An arginine stood out among the leucines and methionines on the helical face of the target, offering a binder hydrogen bonds in otherwise greasy surroundings. The target was the flagellar protein FlgN from Symbiobacterium, possibly a single domain of it, and the binder was a 73-residue minibinder. All structures and binding changes described here came from computation, and experiments would be needed to confirm them.

Target sequence: MSATKLLQEMIELTRAQIDHVIAGDVPAILEGAAEQERLLRELEKAPIDAEPAEIRRLHDELRAERNRLNDLLAMESARVDFMLRLLLGNNETKNPGYPSGKGRGGTLLNRRA

Starting binder sequence: MAEFFRNMDPLYKRVSRVLREMEADPDDEDSEERAAQRSRAIRALRRAKRLLQFLIRYNQSQASLDEFFAYAA

Co-folded model of the target and the binder:
């Protein structure tokens, strides 16, 4: 498969991944990740079948879509970090006056209830 | 910025460690509400772990793309 065809498929895949992240469809995201890795391996071997200007256009389009995906993934990562802080944050200050009945360092289901 | 993606490994390791410890701990069922909260937290952490695995793979793929475009364009 040629480089231009592969780049076009990567653009379409990136757009699909954006939709999957918005939907929170983790199985689809993982399937897309496997497909992306396959396309990258093919791209490393692919003949460059277009003028530099067309390659640059595809690069810019792919970069724009990947930047959009990057922003969404940053938001999702922040949500994961926030959730983790909530689970750990019940122990956040290690306040000596705060009773800790199950003081295992790894126990994270500490409720504020 | 690329600094955001550089921190994915530490977050993945923290989530994985926390999840492993929660799953290894005997069920702490003081009440039905706490059991349900624990189950939701475990499911959320499992989903988070899978998403972070994707982010790490995705970040690794960026270097390959950057190399290709530096070479081809």
């Amino acid at each position: 498969m040629s480089a231009t065809k592969l780049l076009q498929e990567m653009i379409e895949l990136t757009r699909a991944q954006i939709d999957h992240v918005i939907a929170g469809d983790v199985p689809a995201i993982l399937e897309g990740a496997a497909e992306q890795e396959r396309l990258l391996r093919e791209l490393e071997k692919a003949p460059i079948d277009a003028e530099p200007a067309e390659i640059r256009r595809l690069h810019d389009e792919l970069r724009a879509e990947r930047n959009r995906l990057n922003d969404l993934l940053a938001m999702e990562s922040a949500r994961v970090d926030f959730m983790l802080r909530l689970l750990l944050g019940n122990n956040e200050t290690k306040n000596p006056g705060y009773p800790s009945g199950k003081g295992r360092g790894g126990t994270l289901l500490n409720r504020r209830a | 910025m690329a600094e955001f993606f550089r921190n994915m490994d530490p977050l993945y390791k923290r989530v994985s460690r926390v999840l492993r410890e929660m799953e290894a701990d005997p069920d702490d069922e003081d009440s039905e509400e706490r059991a349900a909260q624990r189950s939701r937290a475990i499911r959320a952490l499992r989903r988070a772990k899978r998403l972070l695995q994707f982010l790490i793979r995705y970040n690794q793929s960026q270097a390959s793309l950057d190399e290709f475009f530096a070479y081809a364009a």

That arginine was the target's R66. In the starting model, Y58, S61, Q62 and L65 of the binder's second helix gathered around it. Toward the end of that helix, the binder's F68 and F69 lay against the target's L7 and its neighbors. The binder's first helix followed the target from L73 to L88, and binder R14 formed a salt bridge with target D81. A script chose the replacements, making each design from the parent sequence, meaning the best one up to that point, and comparing it with that parent.

V18L, in the binder's first helix, left computed binding about the same. Valine had rested on the target's L84 and L88, and the longer leucine kept L88 while exchanging L84 for L87. This looked like an even trade within one hydrophobic patch. Elsewhere, binder S64 reached target L40, while the binder's M22 and D28 lost their links to target L108 and K102. The parent sequence kept its valine.

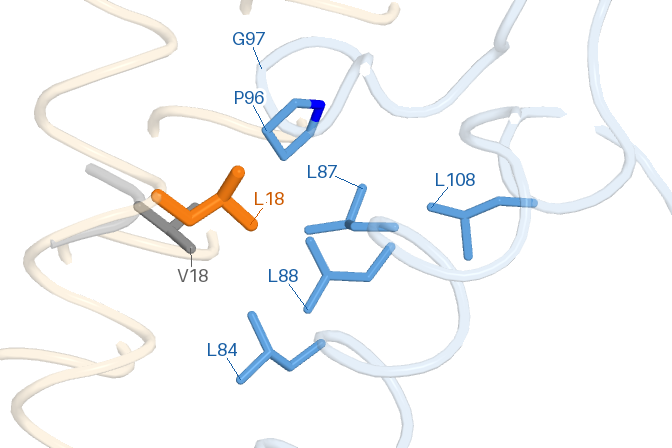
V18L near the target's L84, L87 and L88, with the old side chain in gray, the new one in orange and target residues in blue. These views use one predicted model apiece and draw its polar contacts as dashes; the text goes by what most predictions agree on, which may be fewer bonds.

With R50H, in the second helix, computed binding again held level. The arginine had leaned on the target's V26 without forming a salt bridge, and histidine touched both V26 and L30. The position seemed to supply a surface for packing more than a charge, which either residue could do. The replacement was not kept.

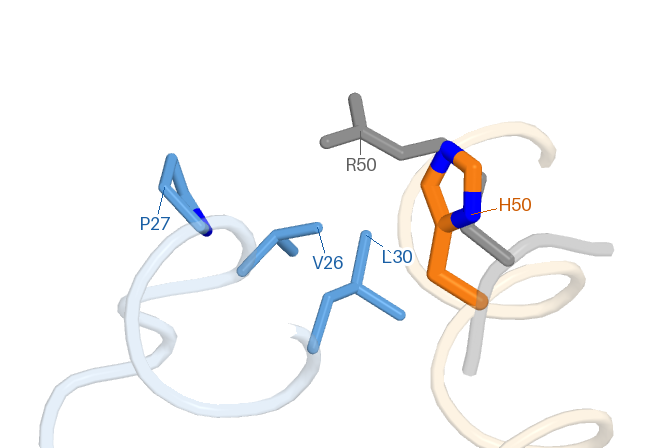
R50H beside the target's V26, P27 and L30.

Y58F, near the middle of the second helix, made computed binding go up. The tyrosine had packed against the target's R66, L69, N70 and L73, with hydrogen bonds to N70 and the backbone of R66. Phenylalanine, which lacks the hydroxyl, gave up those bonds but kept all of that packing, and its own backbone now hydrogen-bonded to R66. A partly buried hydroxyl must repay the cost of leaving water, and this one may not have done so. F58 became part of the parent sequence.

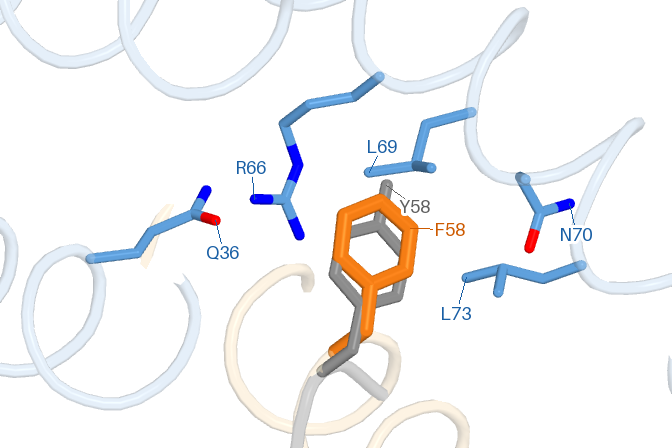
Y58F among the target's Q36, R66, L69, N70 and L73.

When A44I, A48W and F69Q were made together in the second helix, computed binding went down. Isoleucine at 44 lost the alanine's contact with the target's M83, which tryptophan at 48 picked up in addition to V80. Glutamine at 69 still met target H59, but with a polar amide in place of a ring. Binder L11 also came away from target V80, and binder F58 from target L73, so the added bulk may have disturbed nearby packing. No single replacement could be blamed, and all three were dropped.

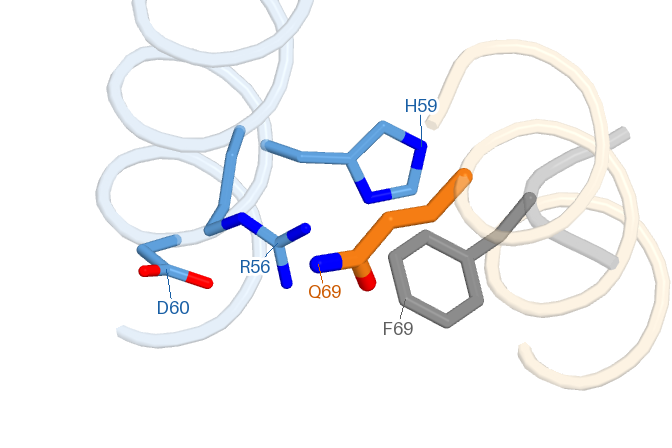
F69Q near the target's R56, H59 and D60.

Computed binding also went down with L11A, in the first helix. Leucine had reached the target's S77, V80 and D81, whereas alanine made no lasting contact. In this pose, a methyl group was presumably too short to bridge the gap between the helices. L11 stayed.

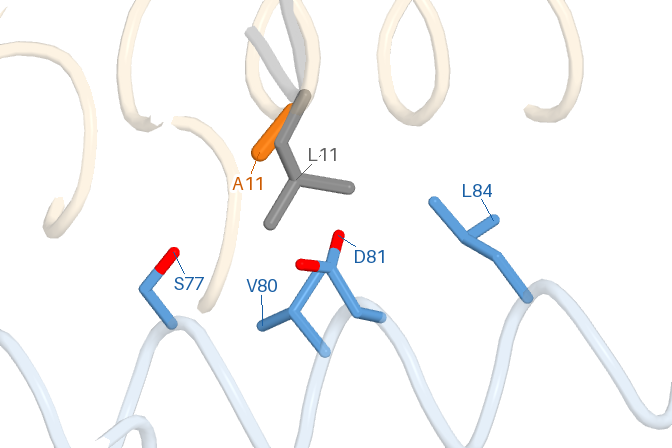
L11A facing the target's S77, V80, D81 and L84.

F68M, near the end of the second helix, lowered computed binding. The phenylalanine had sat against the target's L7 and L43. Methionine retained L43 but left L7 for L40 and E44. Both side chains are hydrophobic, so shape was the likelier issue: a flexible chain may have filled this space less well than a flat, rigid ring. The parent sequence was unchanged.

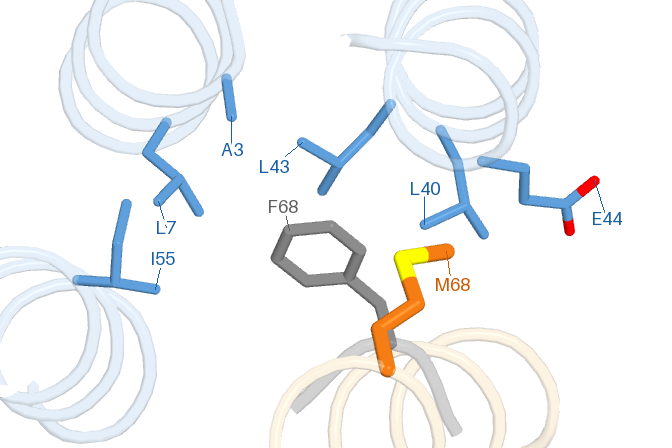
F68M with the target's L7, L40, L43 and E44.

The design with Y71A showed no real change in computed binding. Tyrosine, at the far end of the second helix, had touched I48 in a target loop, and alanine had no regular partner. That peripheral contact evidently contributed little, in contrast to the ring a turn earlier at binder position 68. The replacement was not carried forward.

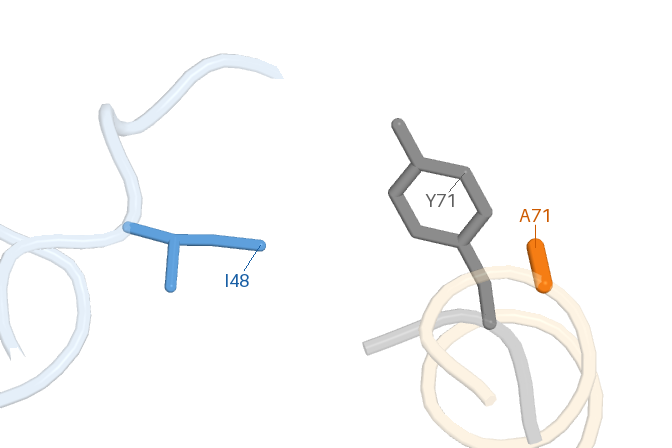
Y71A beside the target's I48.

L51W, F54I and F68N, all in the second helix, together sent computed binding sharply down. The model could no longer place the binder with confidence, so there were no new contacts to read. In the parent, L51 had lain on the target's E76, F54 had spanned target Q17, I29, A33, L69 and L73, and F68 had covered target L7 and L43. Crowding by tryptophan, loss of the broad ring at 54 and a polar group at 68 were all plausible causes, but they could not be separated. The design was set aside.

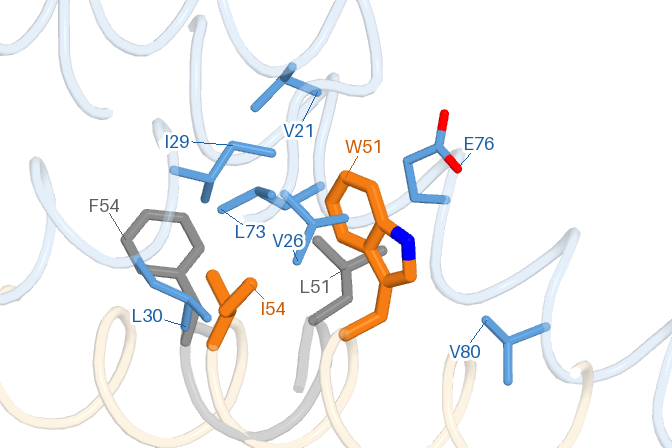
F54I and L51W near the target's V26, I29, L30, L73, E76 and V80.

The combination of L11H, F58Q and F68Y left computed binding roughly where it was. The binder, however, took a different pose. Histidine at 11 had no persistent contact, and tyrosine at 68 only grazed the target's L43 and I48. Glutamine at 58 left the site around target R66 to lie against target A33 and hydrogen-bond to its backbone. These contacts did not explain why so much lost packing cost so little. Because the arrangement had changed, the result was weak evidence that these positions were dispensable in the original pose, and the parent sequence was retained.

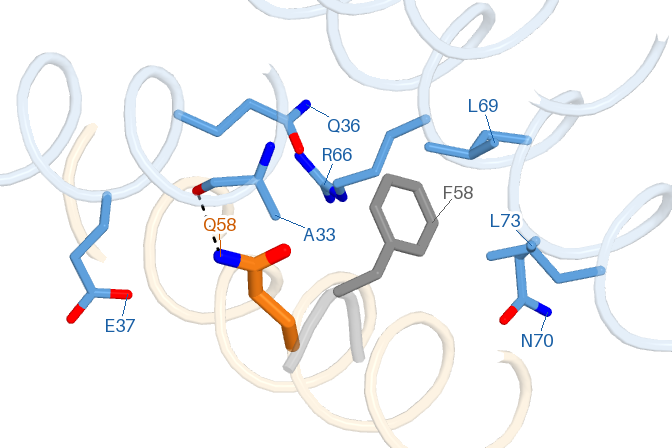
F58Q with the target's A33, Q36, E37, R66, L69, N70 and L73.

M22Y, in the later part of the first helix, raised computed binding. In the parent, methionine had no consistent contact, while tyrosine lay against L108 and L109 in the target's C-terminal loop. Its broad ring probably gave those leucines a firmer surface to settle on. Binder A44 lost touch with target M83, but the net change was favorable and Y22 entered the parent sequence.

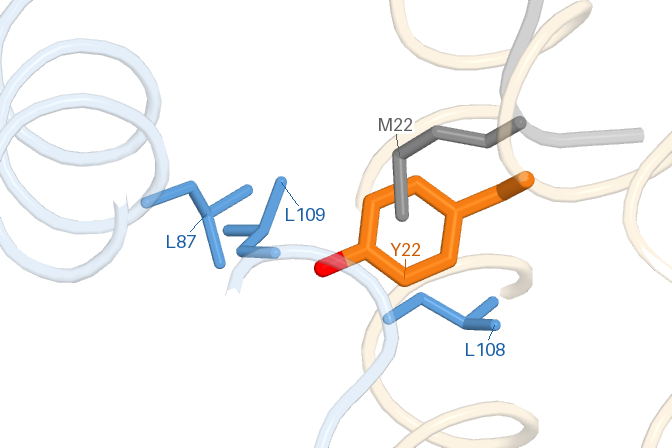
M22Y near the target's L87, L108 and L109.

Computed binding was essentially unmoved by E29G, in the loop between the binder's helices. Neither glutamate nor glycine engaged the target, which fit a position outside the interface. Binder V18 gained a contact with target L88, while the binder's Y22 and A72 lost theirs with target L108 and I48. E29 remained.

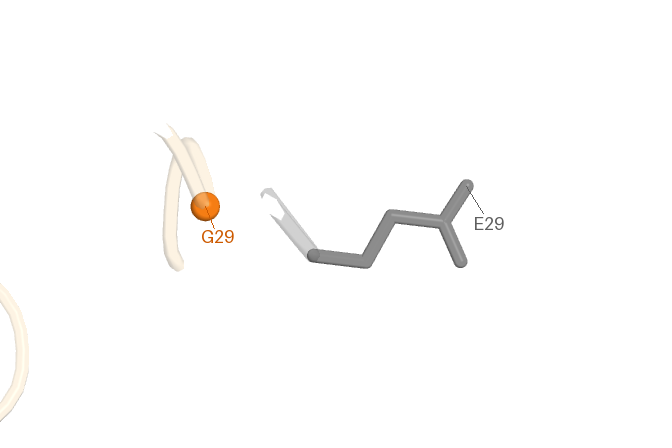
E29G, with the old binder laid onto the new pose and no target residue close enough to be drawn.

In the design combining Y22E, L55M and Q62Y, computed binding went down. The pose changed as well. Glutamate at 22 lost the tyrosine's packing on the target's L108 and L109, as might be expected of a charged group facing leucines. Methionine at 55 kept target L73 and added I29. Where glutamine at 62 had hydrogen-bonded to target R66, tyrosine did so through its backbone and packed against target M10, Q36 and R66. The new contacts did not amount to a better interface, though the loss could not be assigned to any one replacement. None was kept.

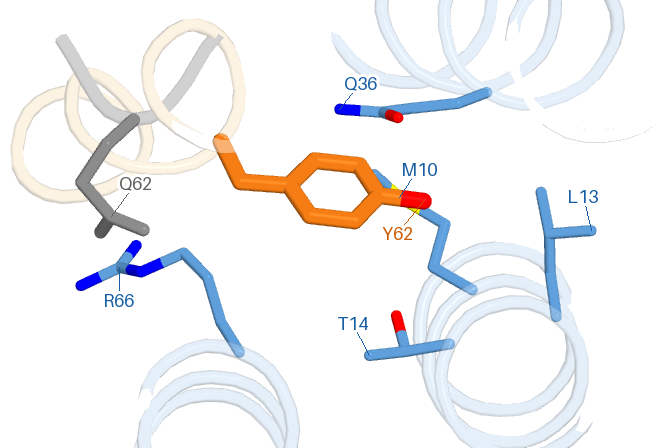
Q62Y among the target's M10, L13, T14, Q36 and R66.

F68M was tried on the parent sequence that now carried Y22, and computed binding fell. Phenylalanine had packed on the target's L43, and methionine touched L43 and E44. Binder F69 also reached L43, while the binder's L65, R50 and Y22 lost target M10, V26 and L108, respectively. Methionine thus found partners, but apparently supported the surrounding fit less well than the ring. F68 was retained.

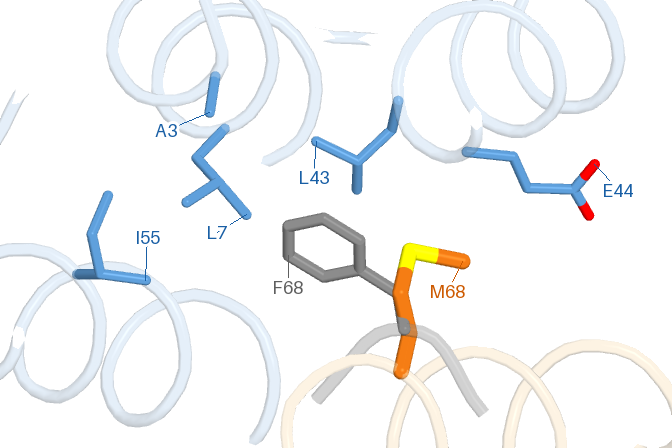
F68M near the target's L7, L43, E44 and I55.

With L65W, in the second helix, computed binding dropped steeply. No reliable placement of the binder emerged. Leucine had nestled among the target's M10, L40, L62 and R66, and the much larger tryptophan most likely could not fit that enclosed space. Since this was a lone replacement, the loss could be traced to position 65, and the leucine stayed.

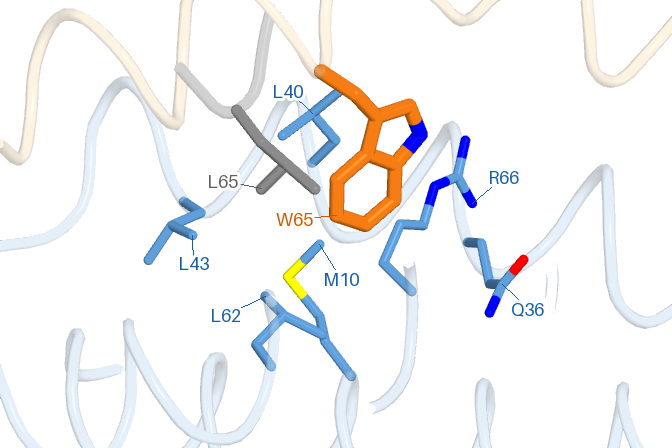
L65W amid the target's M10, Q36, L40, L43, L62 and R66.

R34E, early in the second helix, made no appreciable difference to computed binding. Neither side chain held a contact with the target, so reversing the charge had little to act on. The contacts of binder Y22 with target L108 and binder A72 with target I48 disappeared without evident cost. The parent sequence kept R34.

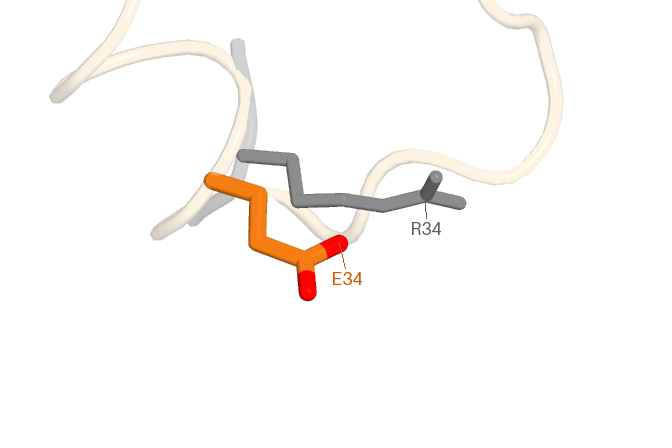
R34E, shown with the old binder laid onto the new pose, with no target residue near enough to appear.

A73K, at the binder's C-terminus, brought computed binding down. Alanine had touched the target's I55, whereas lysine found no stable partner and the binder adopted a different pose. A long, charged side chain may have suited that hydrophobic spot poorly, although so small a lost contact did not fully account for the shift. The replacement was discarded.

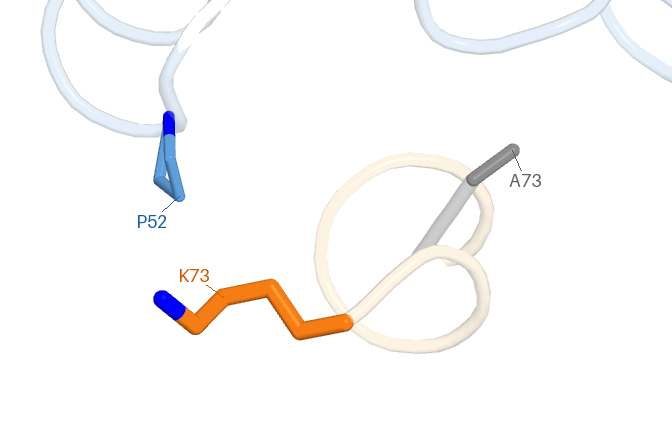
A73K near the target's P52, with the old binder laid onto the new pose.

Computed binding went up when D25M and D30L, in the binder's loop, were combined with R38K in the second helix. Aspartate at 25 had only brushed the target's L108, while methionine packed against both L108 and L109. Position 30 made no sustained contact before or after, and lysine at 38 just reached L108, where arginine had held no contact. Elsewhere, binder V18 gained target L88, and binder F68 took over from A72 on target I48. Swapping a carboxylate for a hydrophobic chain beside the leucines was the most visible explanation, but no design tested it alone. All three replacements passed into the parent sequence.

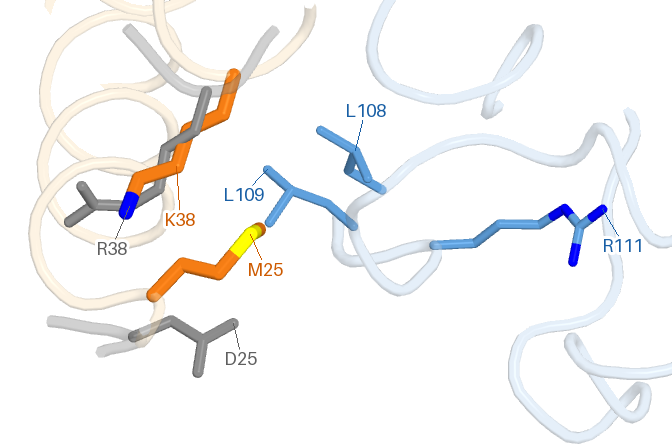
D25M and R38K by the target's L108, L109 and R111.

On this new parent, F68M made computed binding go down once more. The ring had touched the target's L7, L43 and I48, whereas methionine lay toward L40, L43 and E44. The same outcome in three backgrounds strengthened the inference that the ring's shape mattered here, beyond hydrophobicity alone. Phenylalanine stayed in place.

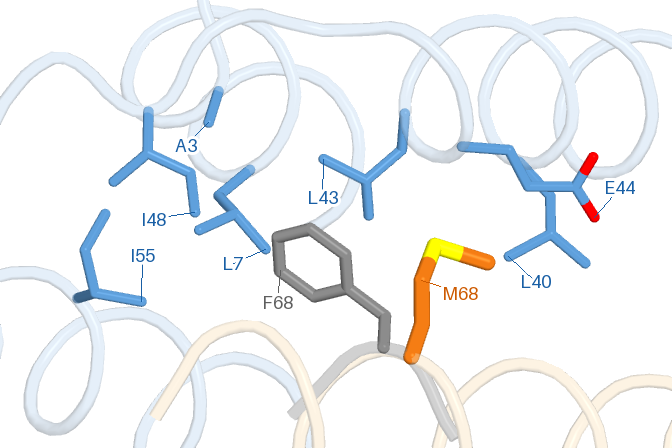
F68M with the target's L7, L40, L43, E44 and I48.

D66N, in the second helix, left computed binding about level. Although it sat next to the binder's L65, neither aspartate nor asparagine made a steady contact with the target. Removing the charge seemed to matter little there, and the replacement was not adopted.

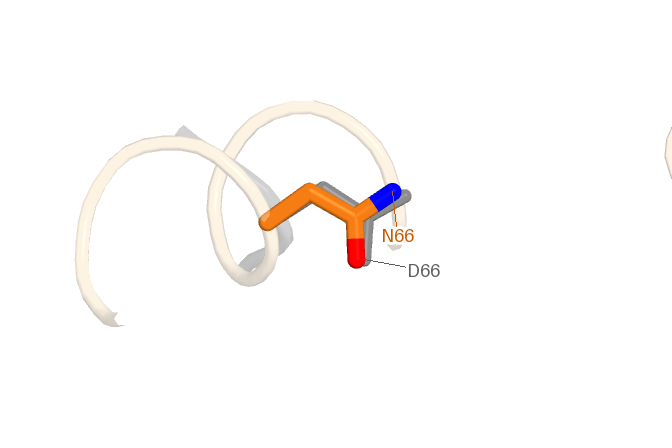
D66N, with no target residue within drawing distance.

The best design overall carried M22Y, D25M, D30L, R38K and Y58F. Its computed binding was far above that of the starting sequence, and its interface was predicted with confidence.

Final binder sequence: MAEFFRNMDPLYKRVSRVLREYEAMPDDELSEERAAQKSRAIRALRRAKRLLQFLIRFNQSQASLDEFFAYAA

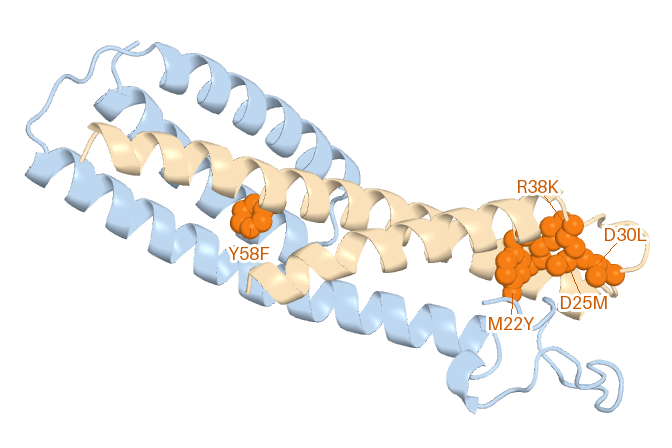
The whole final complex, with the target in pale blue, the binder in pale orange and the side chains that differ from the start as orange spheres.

Taken together, the predictions favored a long hydrophobic face with closely matched side chains. On the binder's second helix, that meant phenylalanine at 58 against target R66, L69, N70 and L73, leucine at 65 among target M10, L40 and L62, and phenylalanine at 68 over target L7 and L43. Binder F54 and F69 extended this face, though neither was tested alone. On the first helix, the predictions favored leucine at 11 against target V80, and tyrosine at 22 against target L108 and L109, where methionine at 25 joined it as part of a combined gain. Polar links accompanied the packing: the binder's S61 and Q62 hydrogen-bonded to target R66, and its R14 and R57 formed salt bridges with target D81 and E37, although their separate worth was not established.

The changes to avoid, by these predictions, were tryptophan at binder position 65, methionine at 68, alanine at 11 and lysine at 73. Binder positions 18, 29, 34, 50, 66 and 71 each tolerated the replacement tried, with no computed gain.